# Handout: Fitting a Nanobody to the GrpB Helices

## The starting design and how it sits

The target is the glutamate-rich protein GrpB from Bacillaceae, possibly one domain of it. The binder is a nanobody, a single antibody domain that reaches its target mainly through three loops, CDR1, CDR2 and CDR3. Residues are numbered sequentially along each chain as shown.

Target sequence: MHIYIYNSDEWRNNILFRDFLISHEWARKEYRELKERLAITYAFDRVSYTKAKAPFIRKILELARIQ

Starting binder sequence: QVQLVESGGGPVEAGGSLRLSCAASGRTSGRLAFAWFRQAPGKEREFLSVLFWSVDLTSIADSVKGRFTMSRDPAKITVYLQMNGLKPEDTAVYYCAAADLRRIPNVDSPSKYADWGQGTQVTVSS

The two are predicted to dock like this:
């Protein structure tokens, strides 16, 4: 088993995601609304809430890498 | 240049539904963003929705959220606007537009879209 800094990719992706949202109002709006819906759907189920955000985050990261 | 052809407009009664289609051809790519706009007589073009082709991600304007949805057919380069609960104030010419996503930081600005269809008329009677 490795002990690494897990992950420079995860850290880099977090920065890329945040930077994309800073520069794209439509994405901030979509993420906010997604979180609001998921908080209702998955009240008291943090694992499902976190998993349900992942598809949006992946899509944003893919768009950011094109730019 | 991307050529865009809208279809599916027409008359419809209030409360009814229509599905608009926009078929794309020409110099297409996965980096395209497709948008729907509408223009009522005497008004400016109003942004309705955008779809980012590569990731199938959509954003819908608040004025029509809950009634309109945008989707794509991945087997063709075709996007759709499903319009439900139509009202007389939805009467307009509906336009499909396309742009390279690297050139549209503001999805709701018509000037950022390089290619436009000729439009399809939607008329909602009360």
């Amino acid at each position: 088993m490795h002990i690494y800094i897990y992950n420079s990719d995860e850290w880099r992706n977090n920065i890329l995601f945040r930077d994309f949202l800073i520069s794209h109002e439509w994405a901030r709006k979509e993420y906010r609304e997604l979180k609001e819906r998921l908080a209702i759907t998955y009240a008291f189920d943090r694992v499902s809430y976190t998993k349900a955000k992942a598809p949006f985050i992946r899509k944003i990261l893919e768009l950011a890498r094109i730019q | 240049q991307v050529q865009l052809v809208e279809s599916g407009g027409g008359p419809v009664e209030a409360g009814g539904s229509l599905r608009l289609s926009c078929a794309a051809s020409g110099r297409t790519s996965g980096r395209l963003a497709f948008a729907w706009f509408r223009q009522a007589p005497g008004k400016e073009r109003e942004f309705l929705s955008v779809l980012f082709w590569s990731v199938d991600l959509t954003s819908i304007a608040d004025s029509v959220k809950g009634r309109f949805t945008m989707s794509r057919d991945p087997a063709k380069i075709t996007v759709y606007l499903q319009m439900n609960g139509l009202k007389p104030e939805d009467t307009a010419v509906y336009y499909c537009a396309a742009a390279d996503l690297r050139r549209i930081p503001n999805v709701d600005s018509p000037s950022k879209y390089a290619d436009w269809g000729q439009g399809t008329q939607v008329t909602v009677s009360s």

The binder lies across target helices, with the target's chain end at one edge. In CDR2, binder F52 packs against target W26 and L63, V55 against K59, E62 and L63, and L57 against W26, F56 and K59. The backbones of V55 and D56 hydrogen-bond to target K59, while S59 hydrogen-bonds to target E30. Nearby, binder D62 pairs with target K29 and binder K65 with target E33. Binder R31 in CDR1 and L101 in CDR3 cover target I66, and V107 in CDR3 meets target W26.

Structures and outcomes alike are computed: a prediction model scores each interface, and no experiment has confirmed any effect.

Each step below tests substitutions on the best design so far, which changes only when a step improves on it.

## CDR3 and CDR2 over W26, K59 and I66

Problem: What happens when D100->R/V107->I changes two CDR3 residues of the starting design?

Solution: The pair is predicted to be harmless, with no real gain, so the starting design stays the best so far. Binder V107 packs on target W26, and I107 does the same. Residue 100 has no steady target contact before or after. Elsewhere, binder R31 gains a salt bridge with target E62, while the backbone of binder I60 loses its hydrogen bond to target K29. Isoleucine probably works here because it is greasy like valine.

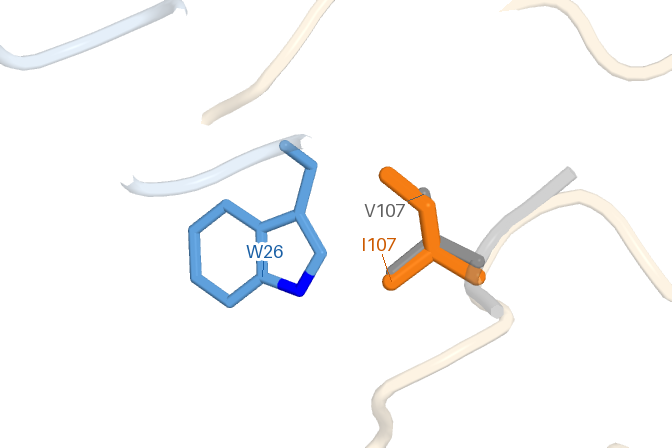
Close-up of V107->I beside target W26, with the old side chain in gray, the new one in orange and the target residue in blue. Each close-up shows one of several predicted models, with close polar atoms joined by dashes; the description keeps to bonds found in a majority of the models.

Problem: Can the starting design take D56->G in CDR2 together with L101->I in CDR3?

Solution: By the score the variant is neither superior nor inferior, and the best design so far is unchanged. Binder I101 still packs on target I66, as L101 does. The backbone hydrogen bonds from binder V55 and D56 to target K59 both disappear, so they may add little to the predicted affinity. Leucine and isoleucine are similar in size and greasiness, which fits the retained packing.

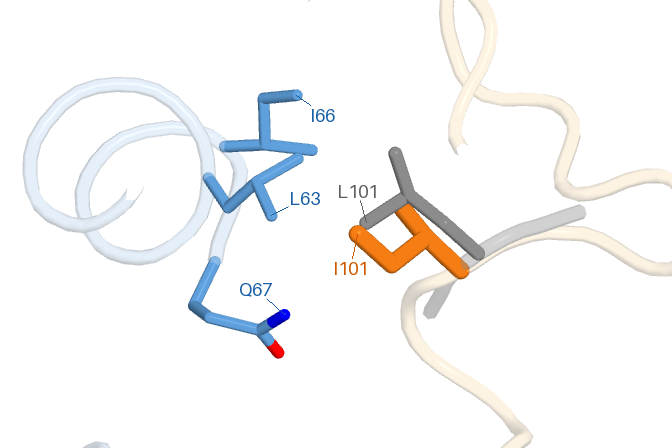
Close-up of L101->I with target residues L63, I66 and Q67.

Problem: What does L57->V/L101->Y do, trimming a CDR2 side chain and enlarging one in CDR3?

Solution: It is expected to reduce affinity, so neither substitution is kept. Binder V57 still packs on target W26 and K59 but loses F56, plausibly because valine is shorter. Binder Y101 keeps I66, adds packing on L63 and hydrogen-bonds to that residue's backbone. Binder R102 also gains a hydrogen bond to the backbone of target Q67, while D56 loses its bond to K59. The new polar contacts do not bring a better score, and the pair leaves open which substitution costs more.

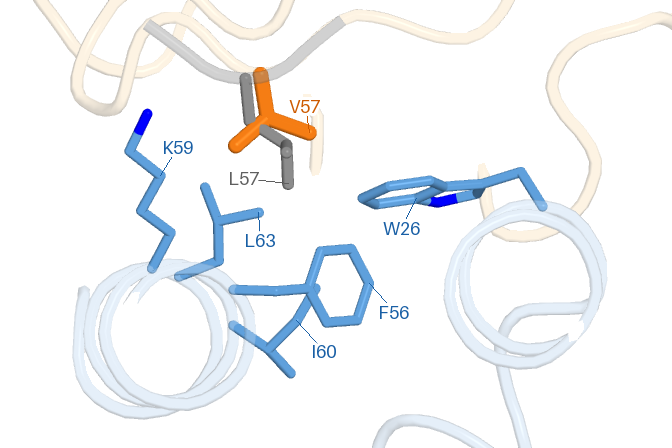
Close-up of L57->V with target residues W26, F56, K59, I60 and L63.

## The CDR1 and CDR3 edges near E62 and H24

Problem: How does the starting design respond to G30->R in CDR1 and P105->I in CDR3?

Solution: The variant is predicted to bind more tightly and becomes the best design so far, carrying both substitutions forward. Binder G30 has no steady target contact, whereas R30 forms a salt bridge with target E62. Binder P105 only grazes target H24 and W26, whereas I105 packs firmly on H24. Opposite charges at one site and a larger greasy side chain at the other may both help, but their shares are not separated.

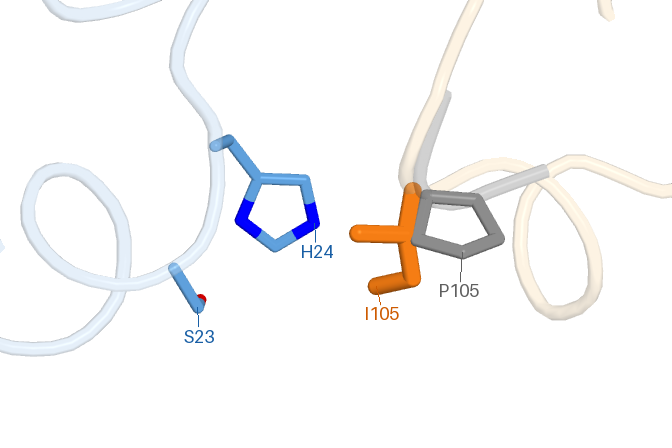
Close-up of P105->I with target residues S23 and H24.

Problem: With R30 and I105 in place, what does S54->T/V107->Y do in CDR2 and CDR3?

Solution: This one is inferior by the score, and the best design so far stands. Binder T54 packs on target I66, where S54 makes only marginal contacts. Binder Y107 keeps W26 and adds packing and a hydrogen bond to target E30. Yet binder S59 no longer packs on E30, and binder D62 loses its salt bridge with target K29. Tyrosine's bulk may disturb these neighbors, though the pair cannot show which substitution is responsible.

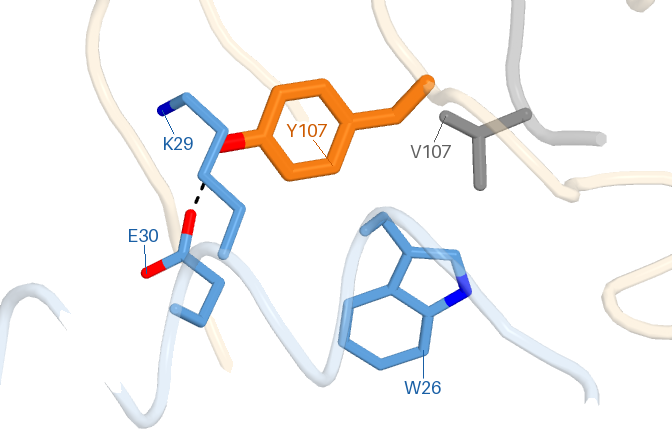
Close-up of V107->Y with target residues W26, K29 and E30.

## The F52 site and its CDR3 surroundings

Problem: Can F52->R in CDR2 and I104->T in CDR3 be accommodated?

Solution: They are predicted to be severely harmful, and both are dropped. In the best design so far, binder F52 packs on target W26 and L63, while I104 lightly touches H24. The model cannot place the variant reliably, so its new contacts cannot be read. Exchanging an aromatic side chain for a charged one beside greasy target residues is a likely cause, but I104->T is not ruled out.

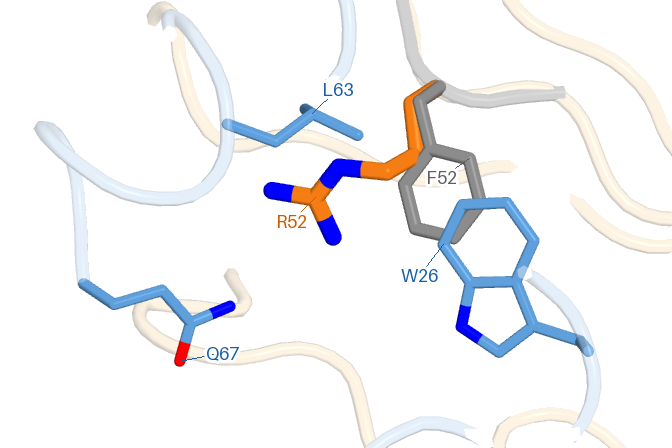
Close-up of F52->R, laid onto the earlier design's pose, with target residues W26, L63 and Q67.

Problem: Does V107->P alone change the fit of CDR3?

Solution: Hardly: the predicted affinity stays level, and V107 remains in the best design so far. Both valine and proline pack on target W26 at this position. A compact, nonpolar side chain seems to be enough here.

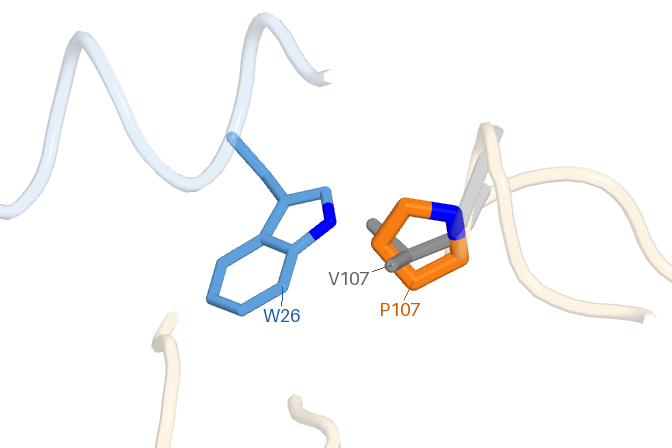
Close-up of V107->P beside target W26.

Problem: What does a negative charge do at the far end of CDR3, through A114->D?

Solution: It is predicted to be harmless but brings no gain, so A114 stays. Neither side chain has a steady target contact, which probably explains the flat result.

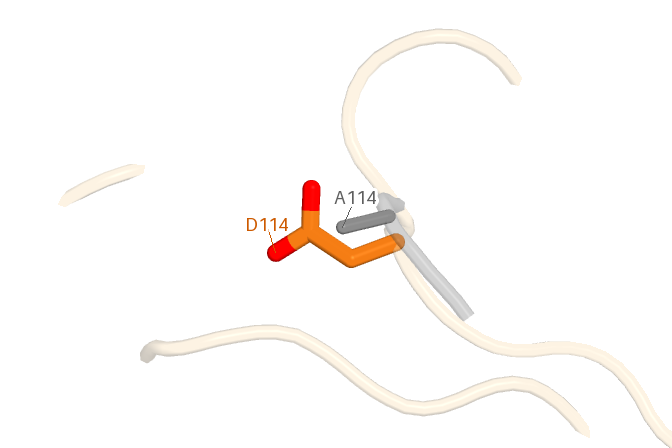
Close-up of A114->D, with no target residue close enough to be drawn.

## CDR2 and its neighbors, from E62 to E30

Problem: What comes of S54->R/D56->G, two CDR2 substitutions made together?

Solution: The score barely moves, and the best design so far is kept. Binder R54 packs on target E62 and I66 and forms a salt bridge with E62, contacts that S54 lacks. Against that, the backbone hydrogen bonds from binder V55 and D56 to target K59 are lost. Gain and loss may cancel, although the pair does not prove it.

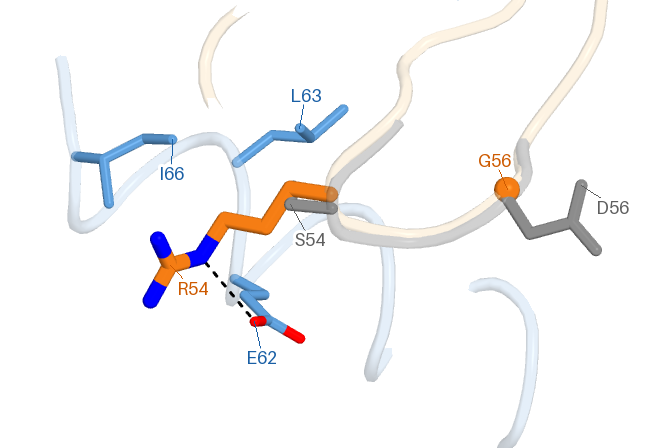
Close-up of S54->R and D56->G with target residues E62, L63 and I66.

Problem: Can greasy side chains replace R31 in CDR1 and F52 in CDR2, as R31->I/F52->L?

Solution: The variant is predicted to bind far more weakly, and neither substitution is carried on. Binder R31 packs on target I66 and F52 on W26 and L63, but the variant has no trustworthy placement to compare. Leucine is greasy yet lacks phenylalanine's aromatic ring, which may matter beside W26. The loss of R31 could contribute equally.

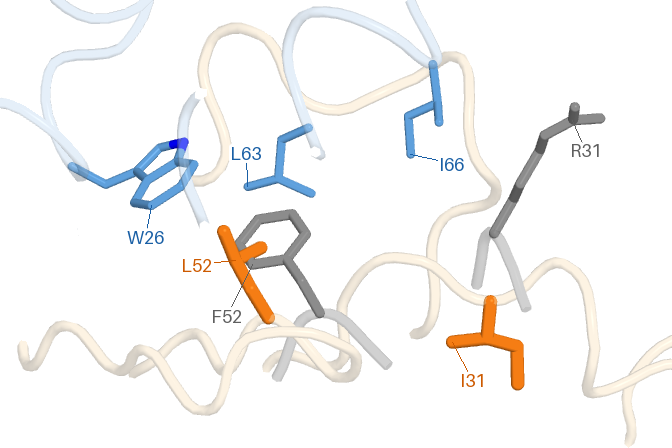
Close-up of F52->L and R31->I with target residues W26, L63 and I66.

Problem: How does the design fare with S59->G in CDR2 and R102->L in CDR3?

Solution: A large drop in affinity is expected, so the best design so far remains. Binder S59 packs on and hydrogen-bonds to target E30, and R102 packs on I66. No reliable arrangement is predicted for the variant. Glycine has no side chain to hold E30, a plausible part of the loss, but the effect of R102->L is not isolated.

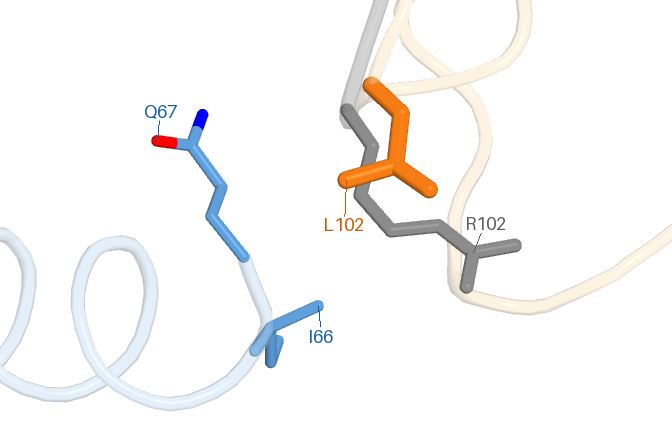
Close-up of R102->L with target residues I66 and Q67.

## CDR1 and CDR3 at the I66 and Q67 end

Problem: Is R102->H tolerated when made alone?

Solution: Yes, it is predicted to be harmless, but without a gain R102 is retained. Binder H102 gives up the packing on target I66 and only brushes Q67. Meanwhile, binder R31 gains a hydrogen bond to the backbone of I66, and L101 gains packing on L63. These neighboring contacts may make up for the loss.

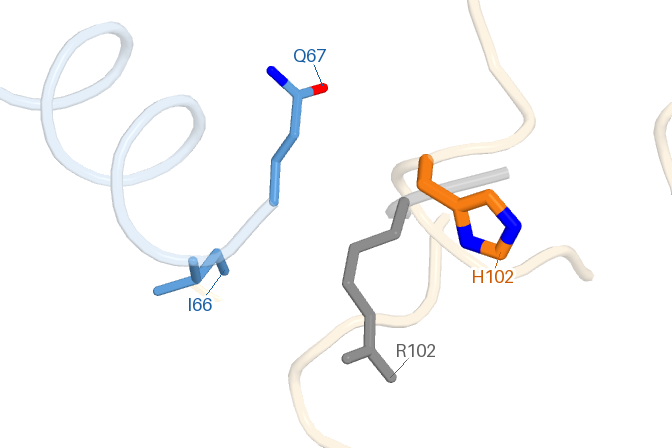
Close-up of R102->H with target residues I66 and Q67.

Problem: What does F34->L do in CDR1, at a residue without a steady target contact?

Solution: It is expected to enhance affinity, and L34 joins R30 and I105 in the new best design so far. Residue 34 still has no steady target contact. Around it, binder R30 gains packing on target I66, R31 a hydrogen bond to the backbone of I66, and L101 packing on L63. The smaller side chain may let CDR1 settle differently, but the contacts do not establish this.

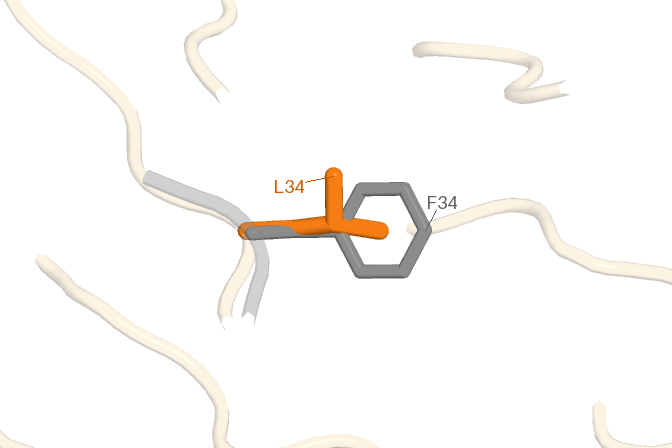
Close-up of F34->L, with no target residue close enough to be drawn.

## The CDR2 center and CDR3 flanks again

Problem: Can the new best design so far absorb F52->V/V55->D in CDR2?

Solution: No, the pair is predicted to be strongly harmful and is rejected. Binder F52 packs on target W26 and L63, and V55 on K59, E62 and L63. The variant's pose is too uncertain for its contacts to be read. A smaller side chain at 52 and a negative charge near target E62 are both plausible causes, not separated here.

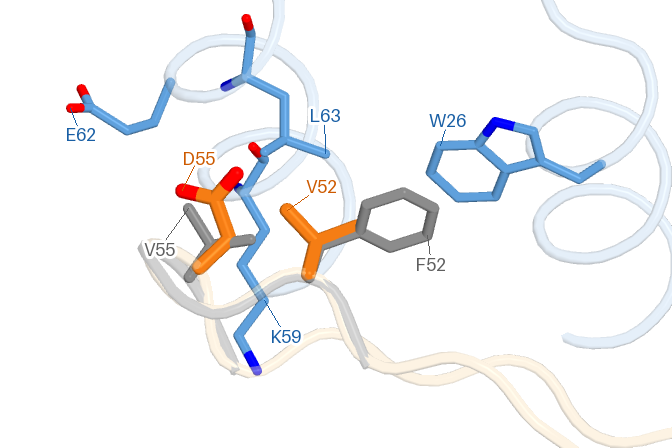
Close-up of V55->D and F52->V, laid onto the earlier design's pose, with target residues W26, K59, E62 and L63.

Problem: What does L101->Y do in CDR3 without a partner?

Solution: It is predicted to bind more weakly, so L101 stays. Binder L101 packs on target L63, I66 and Q67, whereas Y101 packs only on L63 while hydrogen-bonding to its backbone. Binder R31 shifts its hydrogen bond from the backbone of I66 to that of Q67, and R102 loses its packing on Q67. Tyrosine's larger, more polar side chain seems a poorer match for this greasy patch.

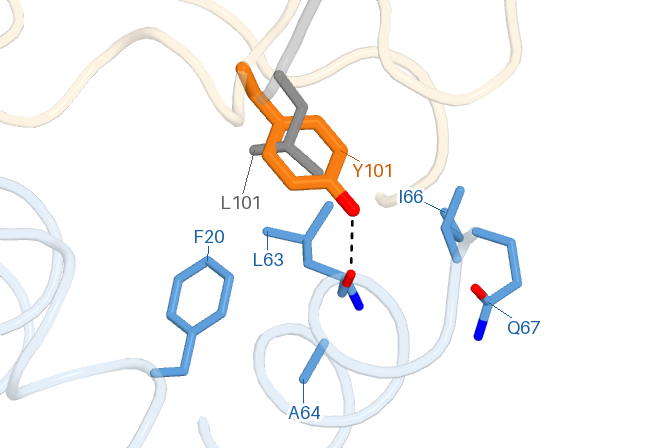
Close-up of L101->Y with target residues F20, L63, A64, I66 and Q67.

Problem: Does V107->P behave differently now that L34 is present?

Solution: Once more it is neither helpful nor harmful by the score, and V107 is kept. Proline still packs on target W26. Binder R30 gains a salt bridge with target E62 and I105 gains packing on H24, while L101 loses packing on L63. These shifts may balance out.

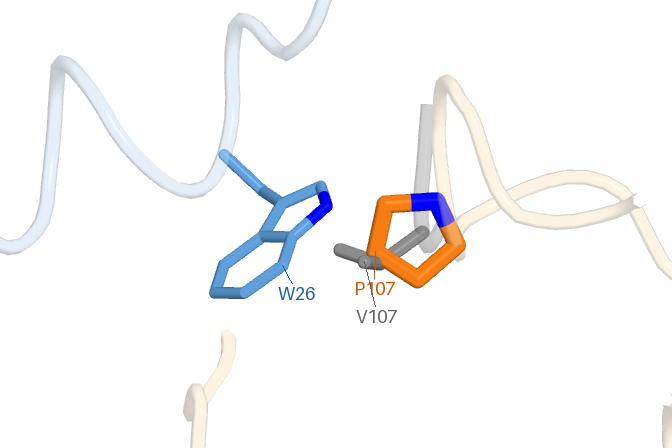
Close-up of V107->P beside target W26 in the design carrying L34.

## The whole complex

The overall best design carries G30->R, F34->L and P105->I, and is predicted to bind more tightly than the starting design.

Final binder sequence: QVQLVESGGGPVEAGGSLRLSCAASGRTSRRLALAWFRQAPGKEREFLSVLFWSVDLTSIADSVKGRFTMSRDPAKITVYLQMNGLKPEDTAVYYCAAADLRRIINVDSPSKYADWGQGTQVTVSS

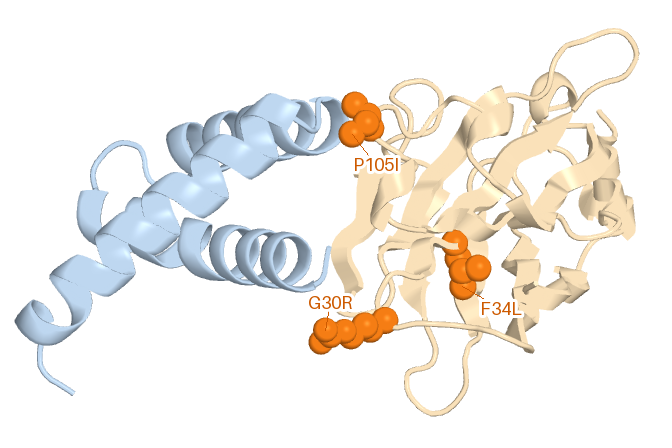
The whole final complex, with the target in pale blue, the binder in pale orange and the side chains that differ from the start as orange spheres.

## What this target wants from a binder

The predictions favor a greasy CDR2 center. Keep aromatic F52 against target W26 and L63: arginine, leucine and valine all coincide with large predicted losses, though always alongside another substitution. Keep V55 too, with the same doubt about its paired change to aspartate.

At position 101, facing target L63 and I66, a compact greasy side chain is favored. Leucine serves well, isoleucine looks tolerable in a pair, and tyrosine is predicted to be harmful even alone. Position 107 needs only a small or medium nonpolar side chain against W26; tyrosine there is doubtful.

Around this center, polar and charged partners suit the target's own charges. S59 faces E30, D62 pairs with K29 and K65 with E33; the last two are untested, and S59 was changed only in a pair. Arginine at 30 can reach E62 or I66, and isoleucine at 105 can cover H24, but their benefit is known only jointly. R31 is worth keeping near I66, while R102 can become histidine without predicted harm.

Avoid putting charge or a smaller side chain at position 52, and do not assume that an added hydrogen bond pays for disturbed packing. Finally, look beyond direct contacts: F34->L is predicted to help without touching the target.